# Designing a nanobody against a DUF6984 family protein

The target is a DUF6984 family protein from Flavobacteriaceae.

Target sequence: MEAKRDLKIEEYQLLENMLKELKEYDFNLNELKVVDMLDGGMGSLYIVNALKTREERKMNKAIIEKQFYDVDDVPISVSINIDTDGNLFELDIWRVDFNPIINFPKYP

Starting nanobody, numbered sequentially along the chain: EVQLQESGGGLVQAGGSLRLSCAASGRTDGITRYGWFRQAPGKEREFVAEIKVSSGTTYYADSVKGRFTISRDNAKNTVYLQMNSLKPEDTAVYYCAAGDKRVEGGVYWGQGTQVTVSS

Here is the predicted structure of the unmutated complex.
Amino acid sequence: MEAKRDLKIEEYQLLENMLKELKEYDFNLNELKVVDMLDGGMGSLYIVNALKTREERKMNKAIIEKQFYDVDDVPISVSINIDTDGNLFELDIWRVDFNPIINFPKYP
Amino acid sequence: EVQLQESGGGLVQAGGSLRLSCAASGRTDGITRYGWFRQAPGKEREFVAEIKVSSGTTYYADSVKGRFTISRDNAKNTVYLQMNSLKPEDTAVYYCAAGDKRVEGGVYWGQGTQVTVSS
């Protein structure tokens, strides 16, 4: 398991801008802790929960999904997922050809 | 642990069709994407197609767009690649892949199935 850490500025900005599009969710991003996922250099993040371990949590659904493009025009899929309790669970980043991302996705 | 088993490869004449299957077994609950890749002799493995499990969204390499279709049977953890209008340059070993965020490196790979397209 990688060590938990604070969001980087670009990670905070991506989460914040995507979540602004949602009306039925109001998450506080301040003081979030995250863990880098070992997903082949995709840049995905697990979002730590104060009450439950990762093993106790179950993914429910993506609450928003957007398509970005890497510098070589290969699509990158980005989703924000919640757990079955409705709490932020992961930032899912996946370059569609299974190669590592070149640049972290940025909201225009 | 996830195991991927490809089937359906073989020899086919140019212009023909084949359907590849990939059965996933084991702990498949973490798989979020399936893909098909291919590797011709002396070449690097290249992306062919991907499907996202949750949305069904598909992506294709330019060289196969309009000829190949990836699909998935929701109930059976099985992924298909329908290959139509086959060309000799489609000759390769075809690999199924599964993207799983709980595996170091993020991907499970199958053993591959040979597709040979003769003129």

All structures and binding outcomes here are computed predictions, not experimental measurements.

## Candidate 1: G106Y, V107A

With G106Y and V107A in the nanobody's CDR3, predicted binding is much weaker than for the starting design. G106 lies close to target L38, D39, G40 and W94, while V107 rests against target F98. The candidate yields no reliable pose. Tyrosine may crowd the loop and alanine may cover F98 poorly, but the effects cannot be separated. The start remains the working design.

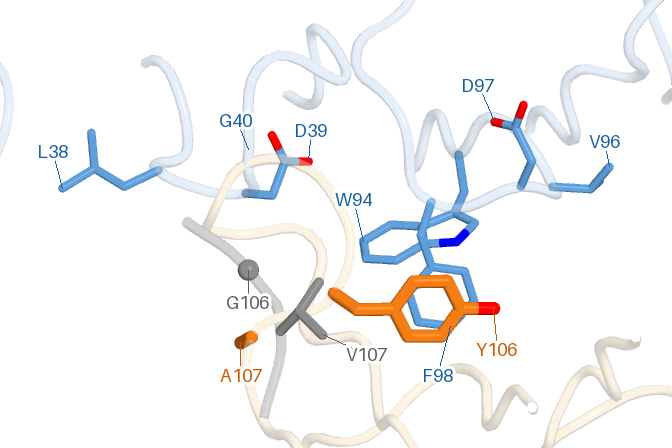
G106Y and V107A overlaid on the earlier pose near target L38, W94 and F98, with old side chains gray, new ones orange and target residues blue. These views use one predicted model apiece and draw its polar contacts as dashes; a bond that most other predictions lack is treated as absent in the text.

## Candidate 2: R33Y, Y59L

Combining R33Y in CDR1 with Y59L in CDR2 is predicted to impair binding. R33 forms a salt bridge with target D92, hydrogen-bonds to S77 and lies against W94 and F98. Tyrosine keeps W94 and hydrogen-bonds to D92, but offers no charge. Y59 hydrogen-bonds to target Q67 and covers P75 and V96, whereas leucine only packs against Q67. Neither mutation is kept.

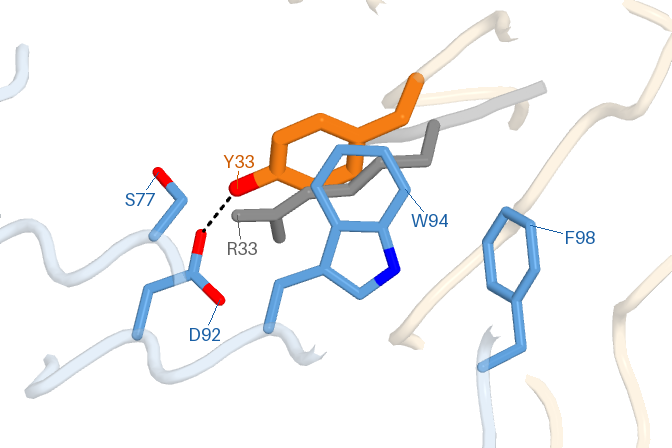
R33Y beside target S77, D92, W94 and F98.

## Candidate 3: R33W, E50L, K101R, E104H

R33W in CDR1, E50L in CDR2, and K101R and E104H in CDR3 come out far behind in the prediction. Besides the R33 contacts, they disturb E50, which lies against target V96 and F98, and K101, which bridges target D39 and D92. E104 only grazes target L38. Arginine preserves the charge at 101, but with no dependable pose its fit cannot be judged. The set is dropped.

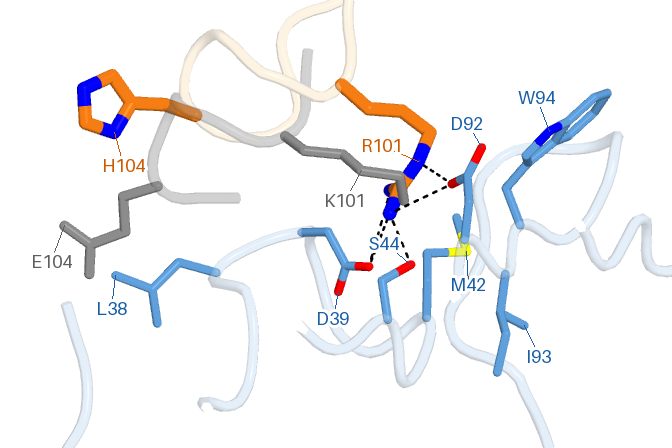
K101R and E104H near target L38, D39, S44 and D92.

## Candidate 4: G35L, A97L, A98M

G35L in CDR1 with A97L and A98M in CDR3 is predicted to be very damaging. All three original residues are small and near target F98. L35 gains packing there, but L97 and M98 make no lasting target contact, and the binder's R33 and E50 lose F98. The added bulk probably displaces the ring from its niche. The working design stands.

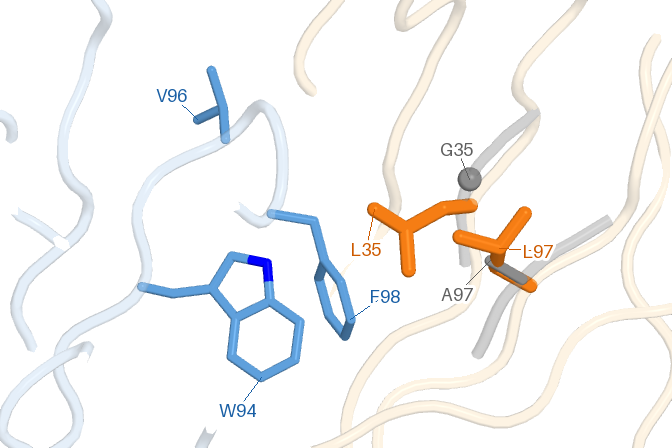
G35L and A97L near target W94, V96 and F98.

## Candidate 5: R33W, E104Q

Predicted binding is greatly reduced by R33W and E104Q, which are discarded. No credible pose emerges. E104 has little contact to lose, so suspicion falls on tryptophan, a rigid, uncharged replacement for an arginine that reaches target D92 and S77. This remains an inference, since both positions change.

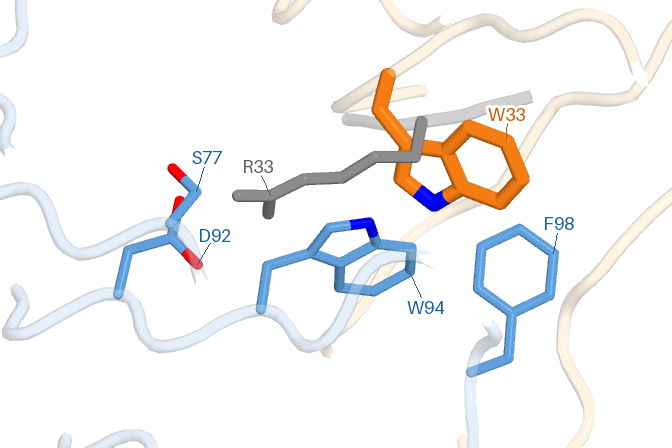
R33W beside target S77, D92, W94 and F98.

## Candidate 6: R33M, Y59S

The pair R33M and Y59S comes out behind in the prediction. Methionine preserves the packing against target W94 and F98 but cannot make arginine's polar bonds. Serine only brushes target Q67, giving up tyrosine's contacts with P75 and V96. New contacts elsewhere, including binder W109 against target F98, apparently fail to compensate, and the pair is set aside.

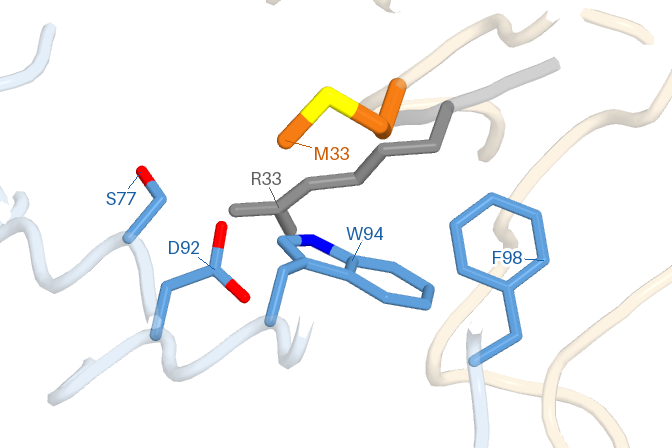
R33M with target S77, D92, W94 and F98.

## Candidate 7: Y59D, G106A

Y59D with G106A is predicted to impair binding severely. Aspartate puts a short, charged side chain where a ring covers the nonpolar target residues P75 and V96. Alanine adds only a methyl group, but restricts the CDR3 backbone. Either could account for the lack of a trustworthy pose, and neither is retained.

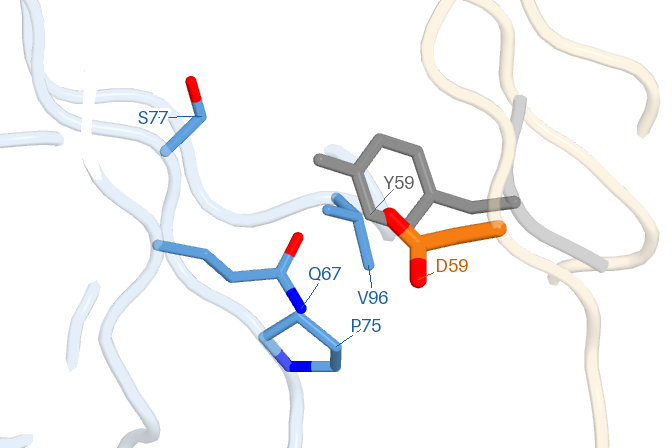
Y59D near target Q67, P75, S77 and V96.

## Candidate 8: G99I, V107N

With G99I and V107N in CDR3, predicted binding is far weaker. G99 lightly touches target W94 and F98, where a branched isoleucine may not fit. Asparagine replaces a hydrophobic partner of F98 with a polar amide. The complex cannot be modelled with confidence, and the working design is unchanged.

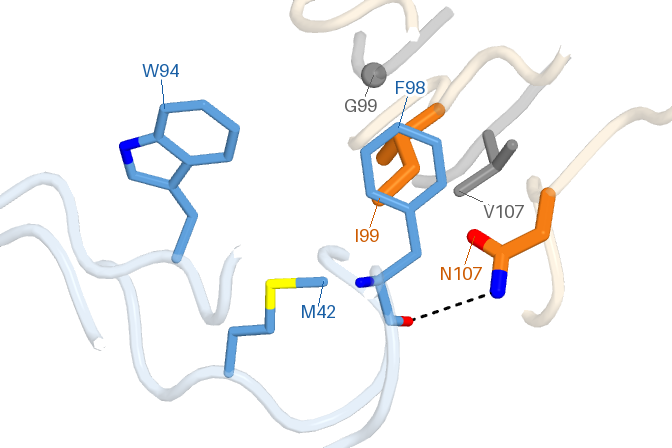
G99I and V107N near target M42, W94 and F98.

## Candidate 9: G35K, V103A, G106P

G35K in CDR1 with V103A and G106P in CDR3 comes out far behind in the prediction and is dropped. Lysine brings bulk and charge close to target F98, alanine trims a marginal contact with target L38, and proline constrains the loop. The pose is again uncertain, as with the other replacements of G106, suggesting that glycine's size or flexibility matters there.

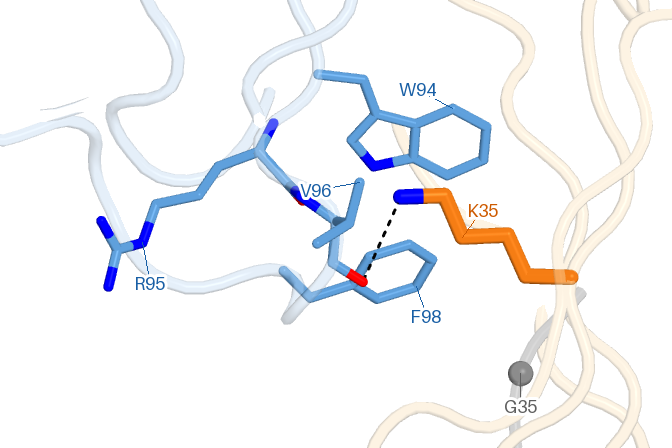
G35K near target W94, V96 and F98.

## Candidate 10: R102Y, V107P

The CDR3 mutations R102Y and V107P are predicted to improve binding. R102 only skims target R54, a like charge, whereas tyrosine packs against target M37. Proline keeps valine's contact with target F98 and may stiffen the loop. Both explanations are plausible, though neither mutation is tested alone. This candidate becomes the working design.

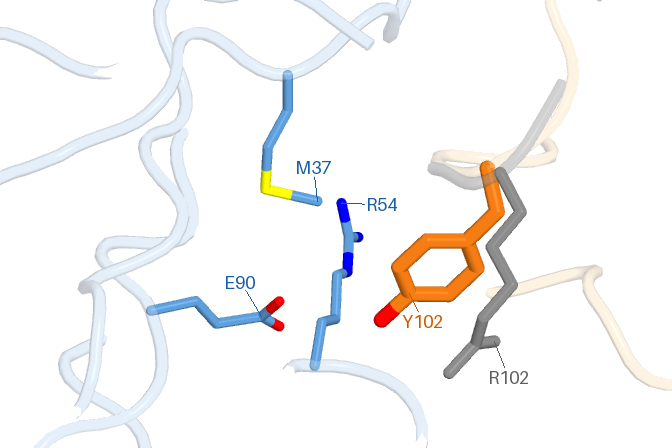
R102Y near target M37, R54 and E90.

## Candidate 11: R33Y, K101V

Against the new working design, R33Y and K101V are predicted to be highly damaging. K101 forms salt bridges with target D39 and D92, hydrogen-bonds to S44, and lies along M37 and W94. Valine has neither the reach nor the charge for this role. With R33 also replaced, D92 loses both positive partners, which may explain why no clear pose forms. Both mutations are rejected.

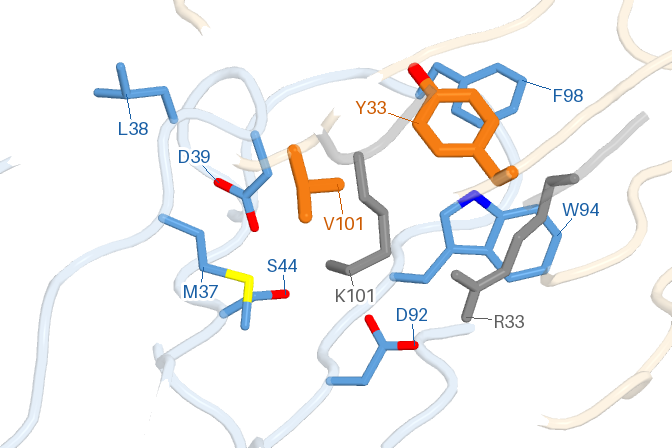
K101V and R33Y near target D39, S44, D92 and W94.

## Candidate 12: A97V, E104V, P107W

Predicted binding is reduced by A97V, E104V and P107W in CDR3, so they are not kept. Positions 97 and 107 still meet target F98, and position 104 still just touches target L38. However, binder R33 loses its contact with F98. The larger side chains add no new partners and may shift the ring.

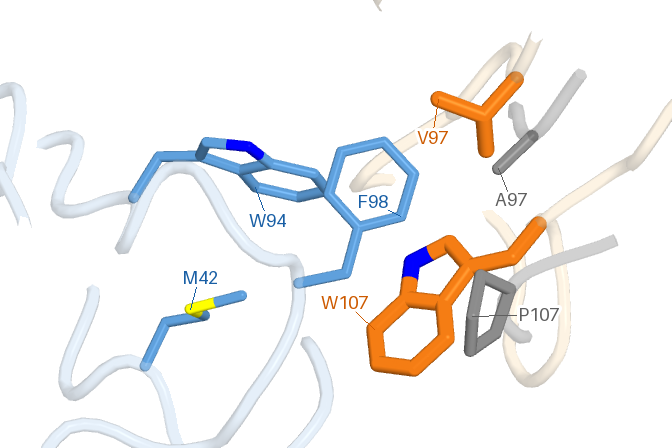
P107W and A97V near target M42, W94 and F98.

## Candidate 13: G35S, Y102L

G35S in CDR1 and Y102L in CDR3 give weaker predicted binding. Serine packs against target F98 more than glycine does, but binder R33 loses that residue and framework F47 loses target D97. Leucine fails to maintain tyrosine's contact with target M37, suggesting that hydrophobicity alone is insufficient at 102. The working design stays.

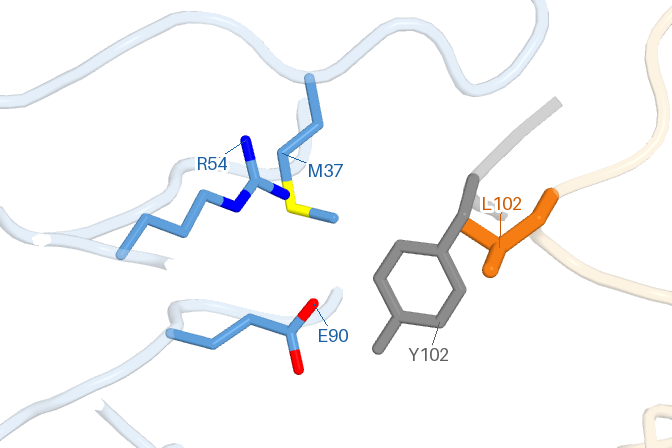
Y102L near target M37, R54 and E90.

## Candidate 14: K101F, Y102M, P107L

Together, K101F, Y102M and P107L are predicted to impair binding greatly. Phenylalanine cannot replace lysine's salt bridges with target D39 and D92, while the other mutations alter the packing partners of target M37 and F98. No reliable pose remains to show which matters most, and none is carried forward.

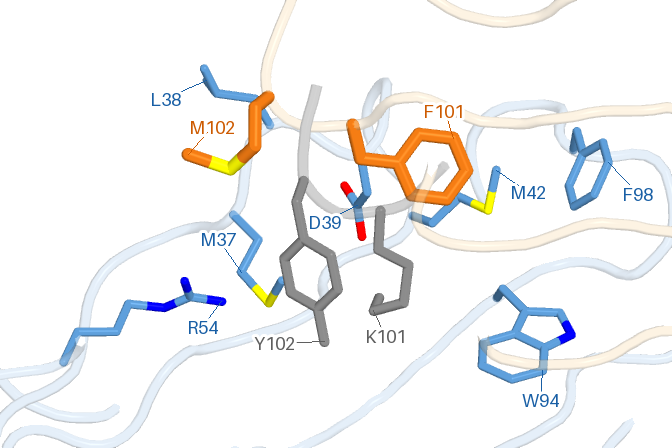
K101F and Y102M near target M37, D39, R54 and W94.

## Candidate 15: D100E, V103G, E104D, G105R

The CDR3 set D100E, V103G, E104D and G105R is predicted to be advantageous. E100 grazes target W94 just as aspartate does, and the other new residues make no sustained target contact. Elsewhere, framework F47 trades target D97 for P75 and W109 gains target F98, while binder R33 loses F98 and its salt bridge with D92. A reshaped loop may reseat the nanobody, but the contacts do not clearly explain the gain. All four mutations join the working design.

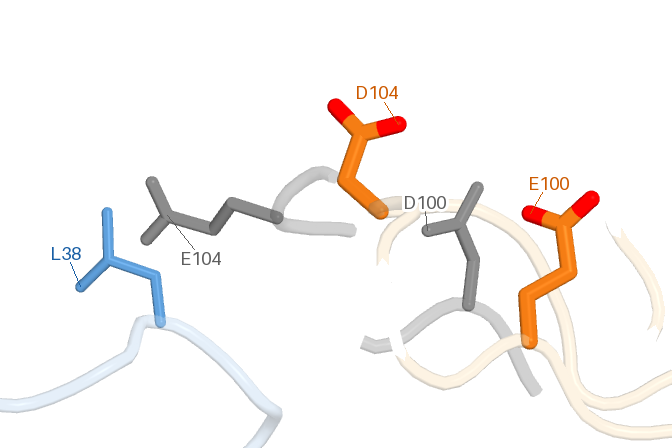
D100E and E104D with target L38.

## Candidate 16: I31V, T57S, T58R

Predicted binding is stronger with I31V in CDR1 and T57S and T58R in CDR2. Serine keeps threonine's hydrogen bond to target E65, though not its packing. Positions 31 and 58 have no persistent target contact before or after, so the contacts leave the improvement unexplained. The working design takes on all three.

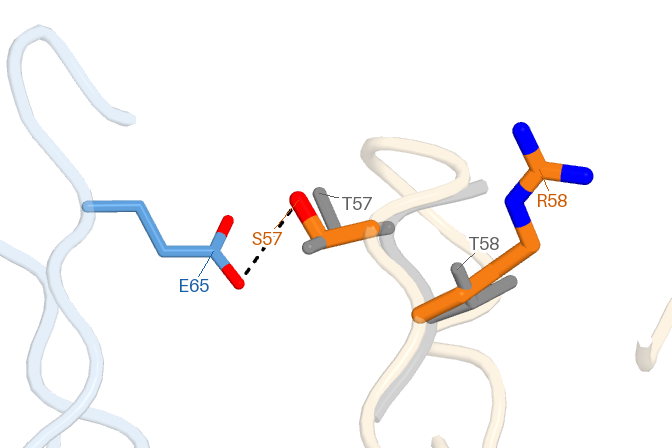
T57S and T58R with target E65.

## Candidate 17: A97V, A98Q, G99A

A97V, A98Q and G99A in CDR3 come out far behind in the prediction. V97 keeps target F98, Q98 loses alanine's faint contact with it, and A99 now packs against target W94 and F98. Binder Y102 shifts from target E90 to D39. Even modest bulk here may push the loop out of position. The set is discarded.

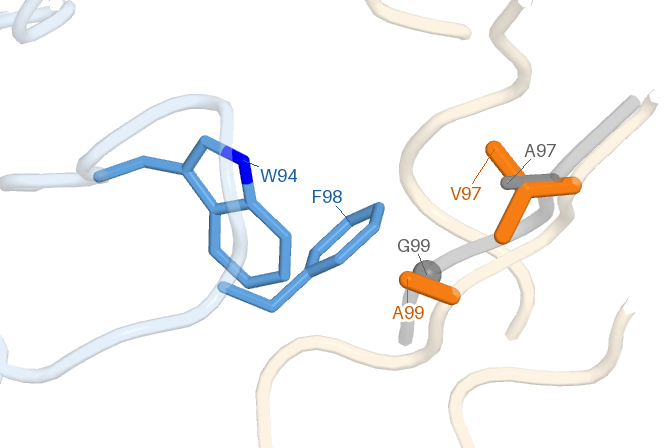
G99A and A97V beside target W94 and F98.

## Candidate 18: E50W, Y59T, P107L

With E50W, Y59T and P107L, predicted binding is much weaker. Tryptophan packs against target W94, V96 and F98 and bonds to the V96 backbone, but gives up glutamate's hydrogen bond to W94. Y59 by now hydrogen-bonds to target E65 and S77, and threonine loses both bonds. L107 keeps target F98. The lost polar contacts may outweigh the added packing, and the working design is retained.

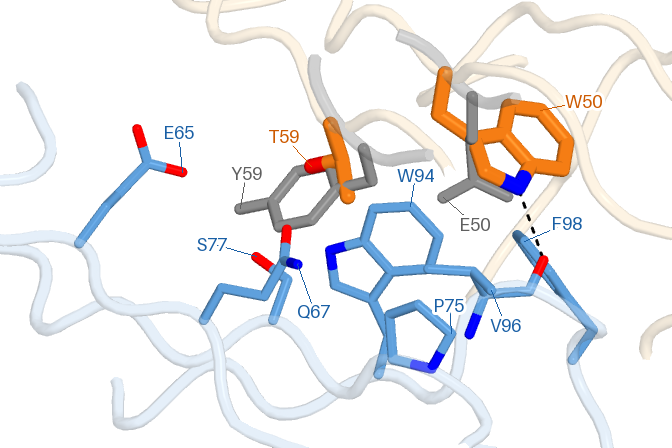
Y59T and E50W near target E65, S77, W94, V96 and F98.

## What the target favors

The best design is candidate 16, carrying I31V, T57S, T58R, D100E, R102Y, V103G, E104D, G105R and V107P. Its interface is confidently modelled, and its predicted binding is far stronger than the start's.

Final sequence: EVQLQESGGGLVQAGGSLRLSCAASGRTDGVTRYGWFRQAPGKEREFVAEIKVSSGSRYYADSVKGRFTISRDNAKNTVYLQMNSLKPEDTAVYYCAAGEKYGDRGPYWGQGTQVTVSS

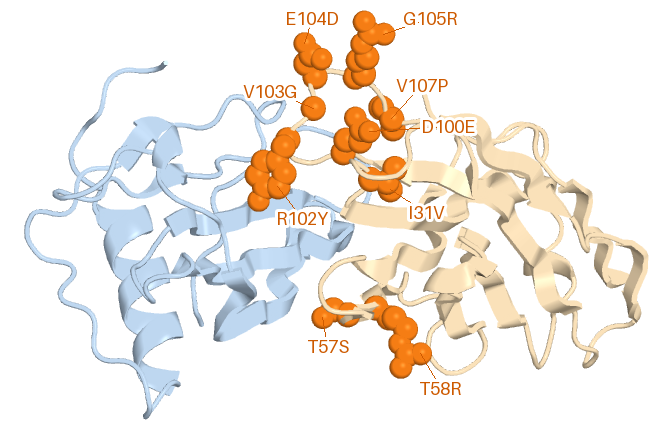
The final complex, with the target pale blue, the binder pale orange and side chains that differ from the start as orange spheres.

Because mutations come in groups, preferences at individual positions are inferences. The predictions favor lysine at binder position 101, pairing with target D39 and D92, and tyrosine at 102, packing against target M37 and hydrogen-bonding to E90. They also favor arginine at 33, which lies on target W94 and bonds to S77, although its salt bridge appears dispensable.

In CDR2, the favored arrangement is polar. Binder K52, S55, S57 and Y59 converge on target E65, Y59 also covers target Q67 and V96, and E50 hydrogen-bonds to target W94.

Target F98 is best served by compact nonpolar residues, binder A97 and P107, alongside the framework aromatics F37 and W109. The predictions argue against enlarging binder G35, A97, A98, G99 or G106, and against replacing R33, Y59 or K101. Extra packing is no guarantee of stronger predicted binding, and positions with little target contact, such as 31, 58 and 103 to 105, appear to leave more room for change.